# A nanobody against the helices and tail of Cas2

The surface covered by this nanobody had two parts: a pair of helices mixing nonpolar and charged side chains, and a neighbouring C-terminal tail rich in aromatic residues. It belonged to the CRISPR-associated endoribonuclease Cas2 from Parasutterella.

Target sequence: MYTHFLICYDIPNTPKRTKFAEMLKDLGLVALQKSVFYGALTATERHALDFSSRKLLGAEDKCLCIPCVLKPEEFKKSIGYEDFEYSEPDSYGFI

Starting nanobody: QWQLVESGGGLVQAGGSLRLSCTASGFTFSTALMAWYRQTAGNEREWVAFITSTELILYAKSVKGRFTISRDNAKNTVYLQMNSLKPEDTAVYYCATNLSGRIRAKIDHWGQGTPVTVSS

Predicted structure:
């Protein structure tokens, strides 16, 4: 069962920020803007994100992970997103 | 030519521990997703754990808290530390990789497997 999340972060250290962004991409989340990601996670994936984030991020870092569903029609009304496409996650392959 | 070579399987009593290793060659290990699967007789392979290049880790519910996956990119090796083993953990354990590094992509390469037997 998937839940949709909007993930926004402020990570000042550039190598750490780059690693965190790649970790979000590894989970199948898509970048909407710099430091803003969106997508669906299972409960297991959400827990793994939380666990790995606590290992990577420190006291100087901030990350919001908010349950949020972005409707496609509202997306296309947004500035800079008229051609943006988002696909829901597939099932796991052979993981 | 790629290879995935598992080792460390064997016979162990319930409650015991084993550490599996898988050494990779022939592809870029440091960016690959590495995984462990297992297969019991008459069943499909089931995933056990995976680790991404960013060290995002997921475990199957049946092994969480007992198994630990880790990787050593300098040795092109992924490990599975299996503690508190149970007879139901008896299976052939397979090392696997996804070259894209993404959790929702198909497995590209499989190892030959290393058998693990947990006796009562």
């Amino acid at each position: 069962m998937y839940t949709h999340f909007l993930i926004c972060y402020d990570i000042p250290n550039t190598p750490k920020r780059t690693k965190f962004a790649e970790m979000l991409k590894d989970l199948g989340l898509v970048a909407l803007q710099k430091s803003v990601f969106y997508g669906a996670l299972t409960a297991t994936e959400r827990h793994a994100l939380d666990f790995s984030s606590r290992k990577l991020l420190g006291a100087e870092d901030k990350c919001l992970c908010i349950p949020c569903v972005l409707k496609p029609e509202e997306f296309k009304k947004s500035i800079g997103y008229e051609d943006f496409e988002y696909s829901e996650p597939d099932s796991y392959g052979f993981i | 030519q790629w290879q995935l070579v598992e080792s460390g399987g064997g016979l162990v009593q319930a409650g015991g521990s084993l550490r599996l290793s898988c050494t990779a060659s022939g592809f870029t290990f440091s960016t690959a997703l590495m995984a462990w699967y297992r297969q019991t007789a008459g069943n499909e392979r089931e995933w056990v754990a995976f680790i991404t290049s960013t060290e995002l880790i997921l475990y199957a519910k049946s092994v969480k808290g007992r198994f630990t996956i880790s990787r050593d990119n300098a040795k092109n090796t992924v490990y599975l530390q299996m503690n508190s083993l149970k007879p139901e953990d008896t299976a052939v354990y397979y090392c696997a990789t996804n070259l894209s590094g993404r959790i929702r992509a198909k497995i590209d390469h499989w190892g030959q497997g290393t058998p693990v037997t947990v006796s009562s």

Residues were numbered sequentially along each chain, not by an antibody scheme. At the start, the binder's CDR2 lay across the helices, with T54, L56 and L58 touching a patch that included target M23, L27 and A48. CDR3 reached from target K25 and D26 to Y92 and F94 in the tail.

Every structure was generated by a model, and every effect on binding was predicted from those structures rather than measured. Each design was made from the best one so far, called the parent, and compared with it.

## CDR2 on the helices

The first design carried L56→F, and the modelled interaction got stronger. Leucine had rested against target M23, L27 and A48. Phenylalanine kept these partners and also reached L49, suggesting that the ring covered more of the nonpolar patch. The design became the parent despite losing the hydrogen bond from binder T52 to target D26 and some packing by binder I103.

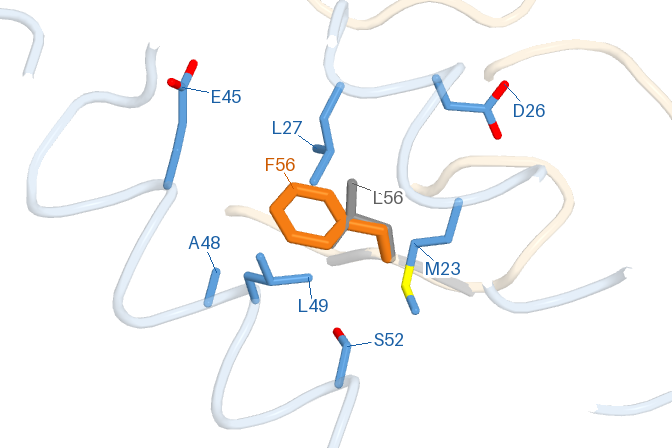
L56→F, with the old side chain in gray, the new one in orange, and target residues including M23, L27, A48 and L49 in blue. These views use one predicted model apiece and draw its polar contacts as dashes; the text follows the consensus of the predictions, so the two can differ.

With T54→S, the modelled interaction became much weaker. Threonine had touched target K19, E22 and M23. Serine, which lacks its methyl group, lost K19, although both it and binder T52 now formed hydrogen bonds to target D26. The methyl group's packing may have been worth more than these polar contacts.

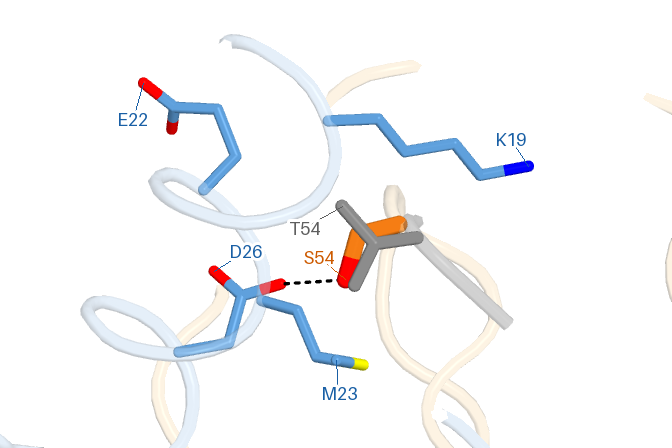
T54→S beside target K19, E22, M23 and D26.

The swap L58→G greatly weakened the modelled interaction. In the parent, the leucine lay against target T44, whereas the glycine design could not be placed reliably on the target. Removing the side chain probably cost nonpolar contact and may also have loosened the end of CDR2.

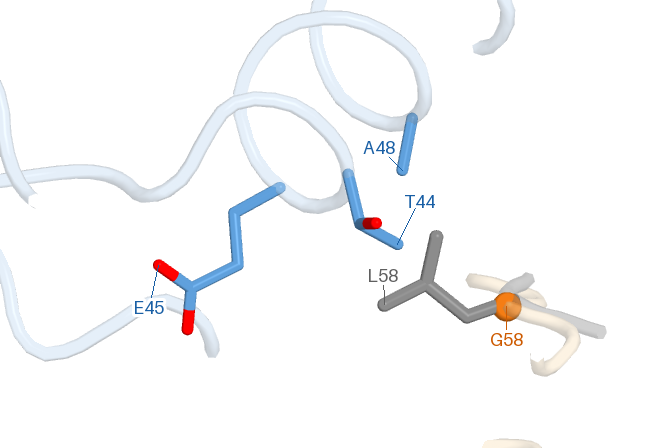
L58→G near target T44, E45 and A48.

## CDR2 and CDR3 between helices and tail

The next design combined F56→I in CDR2 with A105→G and I107→L in CDR3, and its modelled interaction was stronger. I56 retained target L27 and A48 but gave up M23 and L49. A105 had made no consistent contact, whereas G105 formed backbone hydrogen bonds with target S91 and G93. Position 107 exchanged contact with target I95 for packing against G93 and a backbone hydrogen bond with F94.

The binder's framework joined in: Y37 bonded to the backbone of target G93, while W47, along with CDR2 residue F50, met target Y92. Glycine may have let the tail approach more closely, but no swap could be credited alone. All three were carried forward.

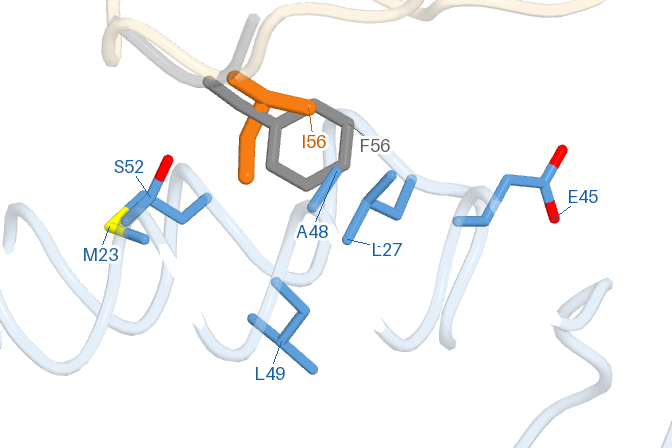
F56→I among target M23, L27, A48 and L49.

Together, L58→I, G101→K and L107→Y made the modelled interaction much weaker. I58 touched target T44, E45 and A48 just as leucine had, and CDR3 position 101 still only grazed target D26. The clearest change was at 107, where tyrosine lost the packing on target G93 and the backbone bond with F94. Binder Y37 and R104 also lost hydrogen bonds to the tail. The bulky ring may have unsettled that segment, though its effect was not isolated.

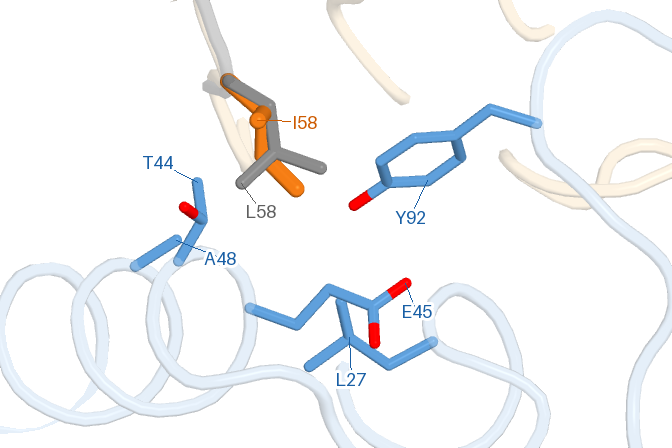
L58→I beside target T44, E45 and A48.

## CDR3 near the acidic residues

The CDR3 swap R104→S strengthened the modelled interaction. Arginine had made a salt bridge with target E45, hydrogen bonds to Y2 and the backbones of L27 and D90, and contacts along P89 to Y92. Serine simply formed a hydrogen bond with D90.

Meanwhile, binder Y37 moved its hydrogen bond from the backbone of target G93 to that of Y92 and gained contact with I95, and binder E44 met target F94. The small side chain perhaps allowed the tail to settle against the framework, or avoided the cost of stripping water from a charged group. This design became the parent.

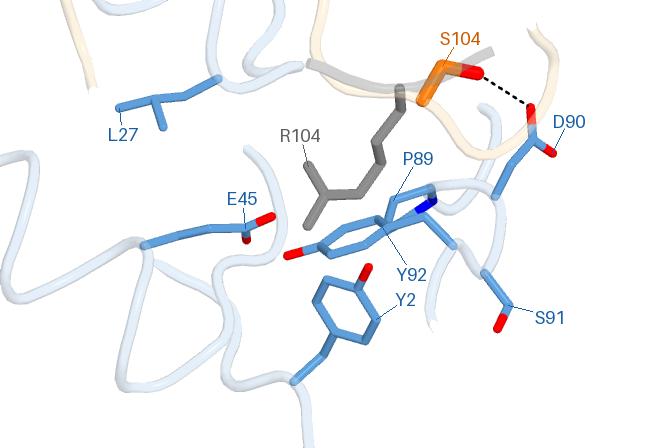
R104→S among target Y2, E45, P89, D90 and Y92.

When S104→K followed, the modelled interaction got weaker. Lysine exchanged serine's bond to target D90 for arginine-like contacts, including the E45 salt bridge and packing against Y2, P89 and Y92. The framework's recent gains at target Y92, F94 and I95 were undone. A long, positive side chain here thus seemed to compete with a more favourable arrangement of the tail.

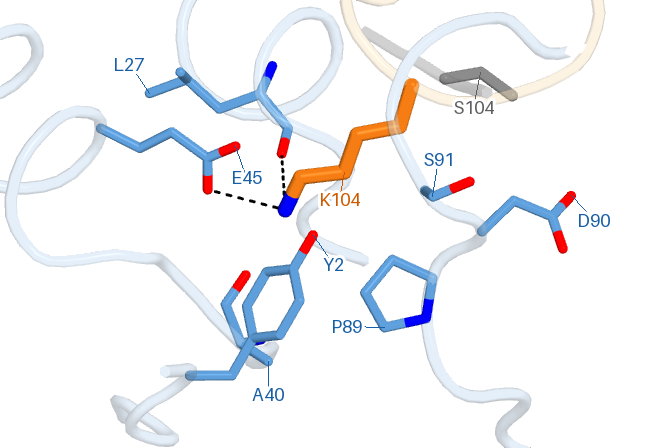
S104→K near target Y2, L27, A40, E45 and D90.

A much weaker modelled interaction resulted from I103→L. Both isomers formed a backbone hydrogen bond with target D26 and touched L27, but leucine lay against E45 instead of Y92. Isoleucine, which branches closer to the backbone, may have been better shaped to bridge the helix and the tail's aromatic ring.

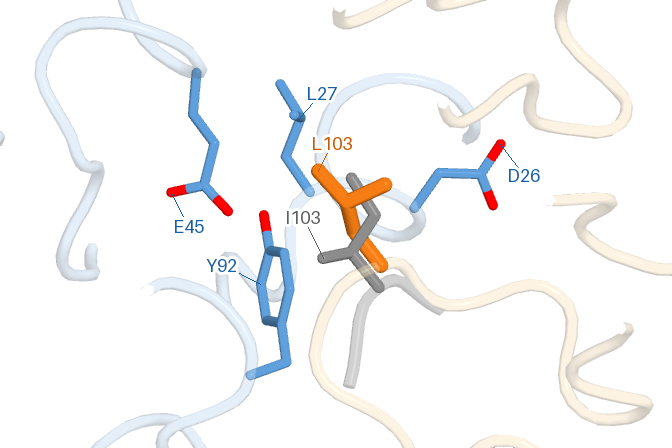
I103→L among target D26, L27, E45 and Y92.

## The binder's loops around the rim

One design joined I56→V and I57→G in CDR2 to G101→A in CDR3, and the modelled interaction weakened sharply. In the parent, I56 had rested on target M23 and L27, while I57 only brushed target A48 and G101 target D26. No dependable binding arrangement emerged for the variant. Reduced nonpolar coverage and altered loop flexibility were both plausible causes, but could not be separated.

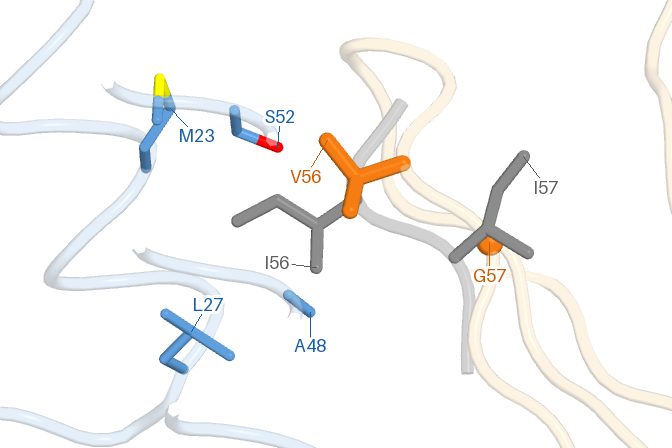
I56→V and I57→G, laid onto the parent's pose, near target M23, L27 and A48.

Reversing a charge with R102→E left the modelled interaction far weaker. Arginine had made only glancing contact with target K25 and D26, and the glutamate design had no well-defined position on the target. Those light contacts did not explain so large an effect, although repulsion from D26 was a possibility.

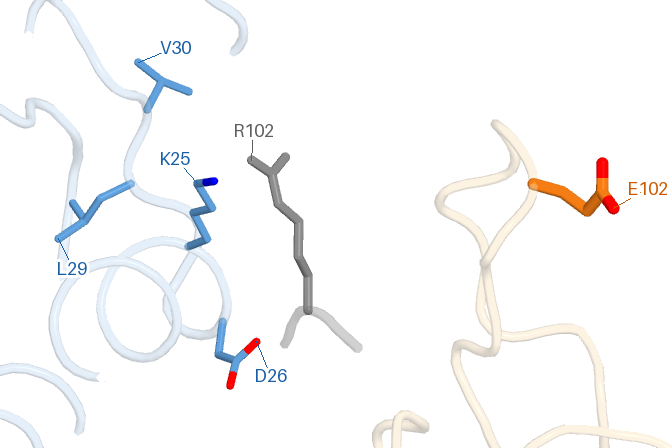
R102→E, laid onto the parent's pose, beside target K25 and D26.

The combination of T28→I, S104→R and L107→M also gave a much weaker modelled interaction. Position 28, in CDR1, had no lasting target contact in either form. M107 packed against target G93, where leucine had just skimmed I95. R104 recovered its salt bridge with target E45, while the framework lost the same tail contacts as with lysine. This repeated pattern implicated position 104 without excluding the other swaps.

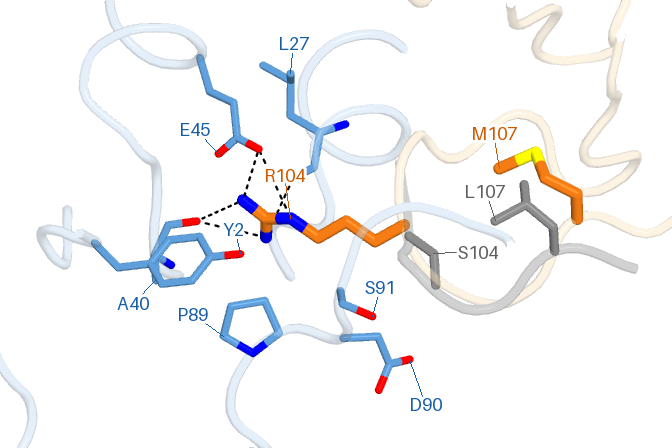
S104→R and L107→M with target Y2, E45, P89 and D90.

After K106→R in CDR3, the modelled interaction was far weaker. Lysine had lain against target D90, but the arginine design could not be positioned with confidence. Since both residues are positive, charge alone was apparently insufficient, and arginine's broad, flat end may have fitted poorly.

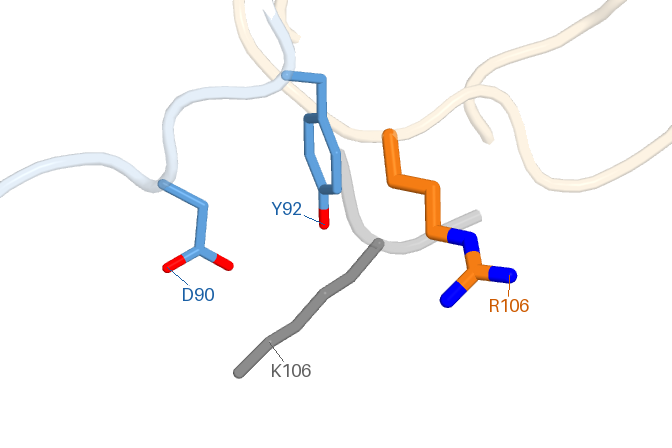
K106→R beside target D90 and Y92.

The design with G101→N showed a large weakening of the modelled interaction. Glycine had scarcely touched target D26, and with asparagine the complex was too uncertain to interpret. Glycine can adopt backbone angles that strain other residues, so its role may have been to shape CDR3. The earlier designs containing lysine or alanine here agreed with that reading, although both included other swaps.

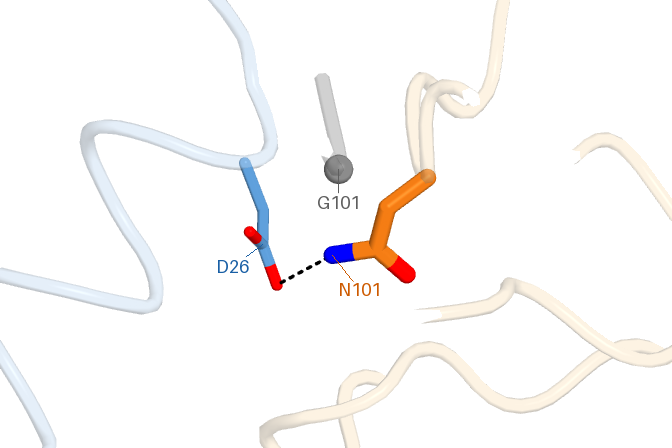
G101→N near target D26.

Making R102→S, I103→L and K106→R at once weakened the modelled interaction greatly. In the parent, these positions had spanned target K25, D26 and L27 on the helix and D90 and Y92 in the tail. The variant found no reliable placement. The swaps at 103 and 106 had each been unfavourable alone, so little could be learned about serine at 102.

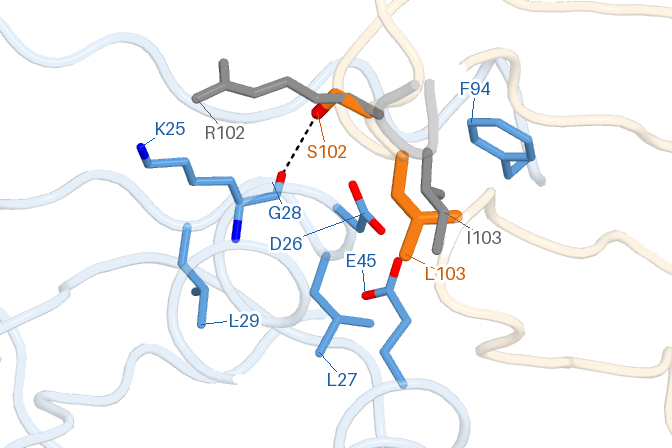
I103→L and R102→S near target K25, D26, L27 and E45.

## The tail backbone and the adjoining helices

With G105→L, the modelled interaction grew much weaker. Glycine had sat in light contact with target D90, S91, Y92 and I95, while the leucine design yielded no trustworthy complex. With the tail running so close, there was probably little room for a large side chain.

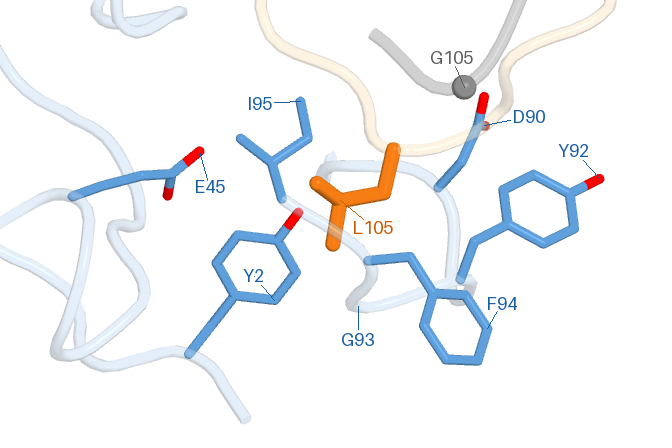
G105→L beside target D90, Y92, G93, F94 and I95.

Another design brought together T52→I, I57→L and R102→L, giving a far weaker modelled interaction. Binder T52 had packed against target D26, with R102 at the fringe of the same site and I57 grazing target A48. The variant's contacts could not be established. Replacing polar groups with hydrocarbon near an aspartate may have been costly, but no swap was isolated.

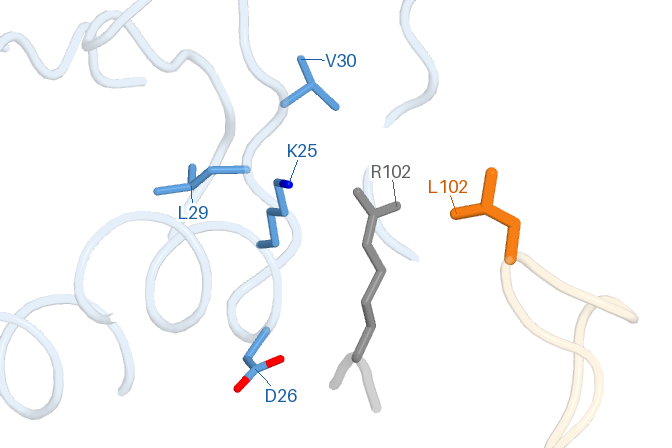
R102→L, laid onto the parent's pose, near target K25, D26, L29 and V30.

Adding a methyl group through G105→A made the modelled interaction weaker. Of glycine's neighbours in the target tail, alanine brushed only D90. Binder S104 traded its original hydrogen bond with target D90 for one between their backbones and gained contact with target P89, while binder K106 lost its packing on D90. The penalty was smaller than for leucine, consistent with crowding that increased with side-chain size.

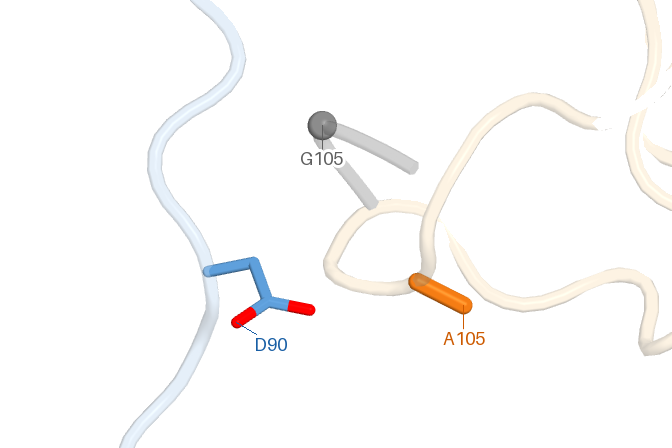
G105→A beside target D90, with the parent laid onto the new pose.

The swaps I56→M, I103→K and G105→K produced a much weaker modelled interaction. Methionine kept target M23 and L27 and added L49 and S52. K103, however, lost the backbone bond to target D26 and the packing on L27 and Y92, and K105 only skimmed target S91. The binder shifted, and its E44 and E46 left target F94. The lysines, placed at a nonpolar contact and an apparently tight one, seemed the likelier cause, though neither was tested alone.

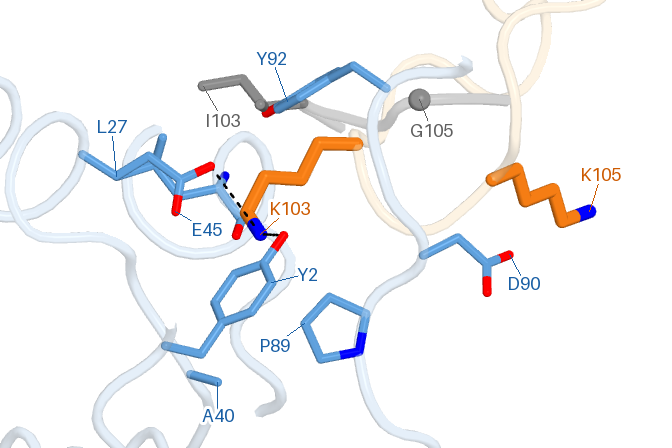
G105→K and I103→K near target L27, P89, D90 and Y92, with the parent laid onto the new pose.

## The interface as a whole

The best design was the one produced by R104→S. It carried L56→I, R104→S, A105→G and I107→L relative to the starting nanobody, and its modelled interaction was much stronger, with a confidently predicted interface.

Final sequence: QWQLVESGGGLVQAGGSLRLSCTASGFTFSTALMAWYRQTAGNEREWVAFITSTEIILYAKSVKGRFTISRDNAKNTVYLQMNSLKPEDTAVYYCATNLSGRISGKLDHWGQGTPVTVSS

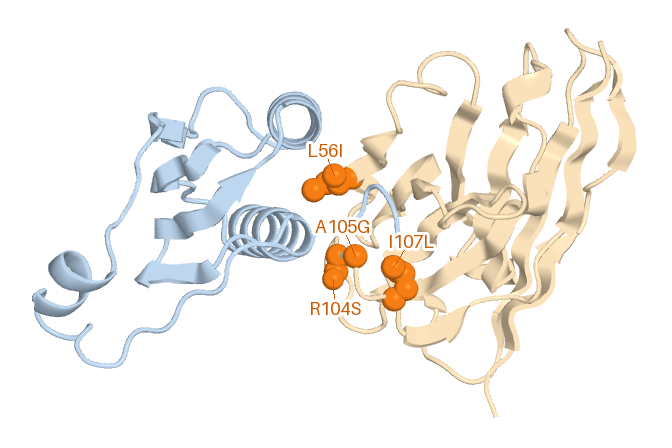
The final complex, with the target in pale blue, the binder in pale orange and side chains that differ from the start as orange spheres.

On the helices, the predictions favoured mostly nonpolar coverage from CDR2. Binder T54 lay against target E22 and M23 and bonded to D26, while binder L58 covered target T44 and E45. Position 56 suited a sizeable hydrophobic residue against target M23 and L27. Phenylalanine outperformed leucine there, whereas isoleucine was judged only alongside other swaps.

In CDR3, the predictions favoured I103 bridging target L27 and Y92, a small polar residue at 104 and lysine at 106 beside target D90, and glycine at 105. In this arrangement, the target's tail from Y92 to I95 lay along binder Y37, E44 to W47, F50 and W110, with backbone hydrogen bonds to binder R45 and W47.

The predictions went against trimming binder positions 54 or 58, adding side chains at 101 or 105, reversing the charge at 102, and even conservative swaps at 103 and 106. They also went against a long, positive residue at 104, despite its salt bridge. Overall, they favoured a binder that covered the helices and left the target's tail room to lie against the framework.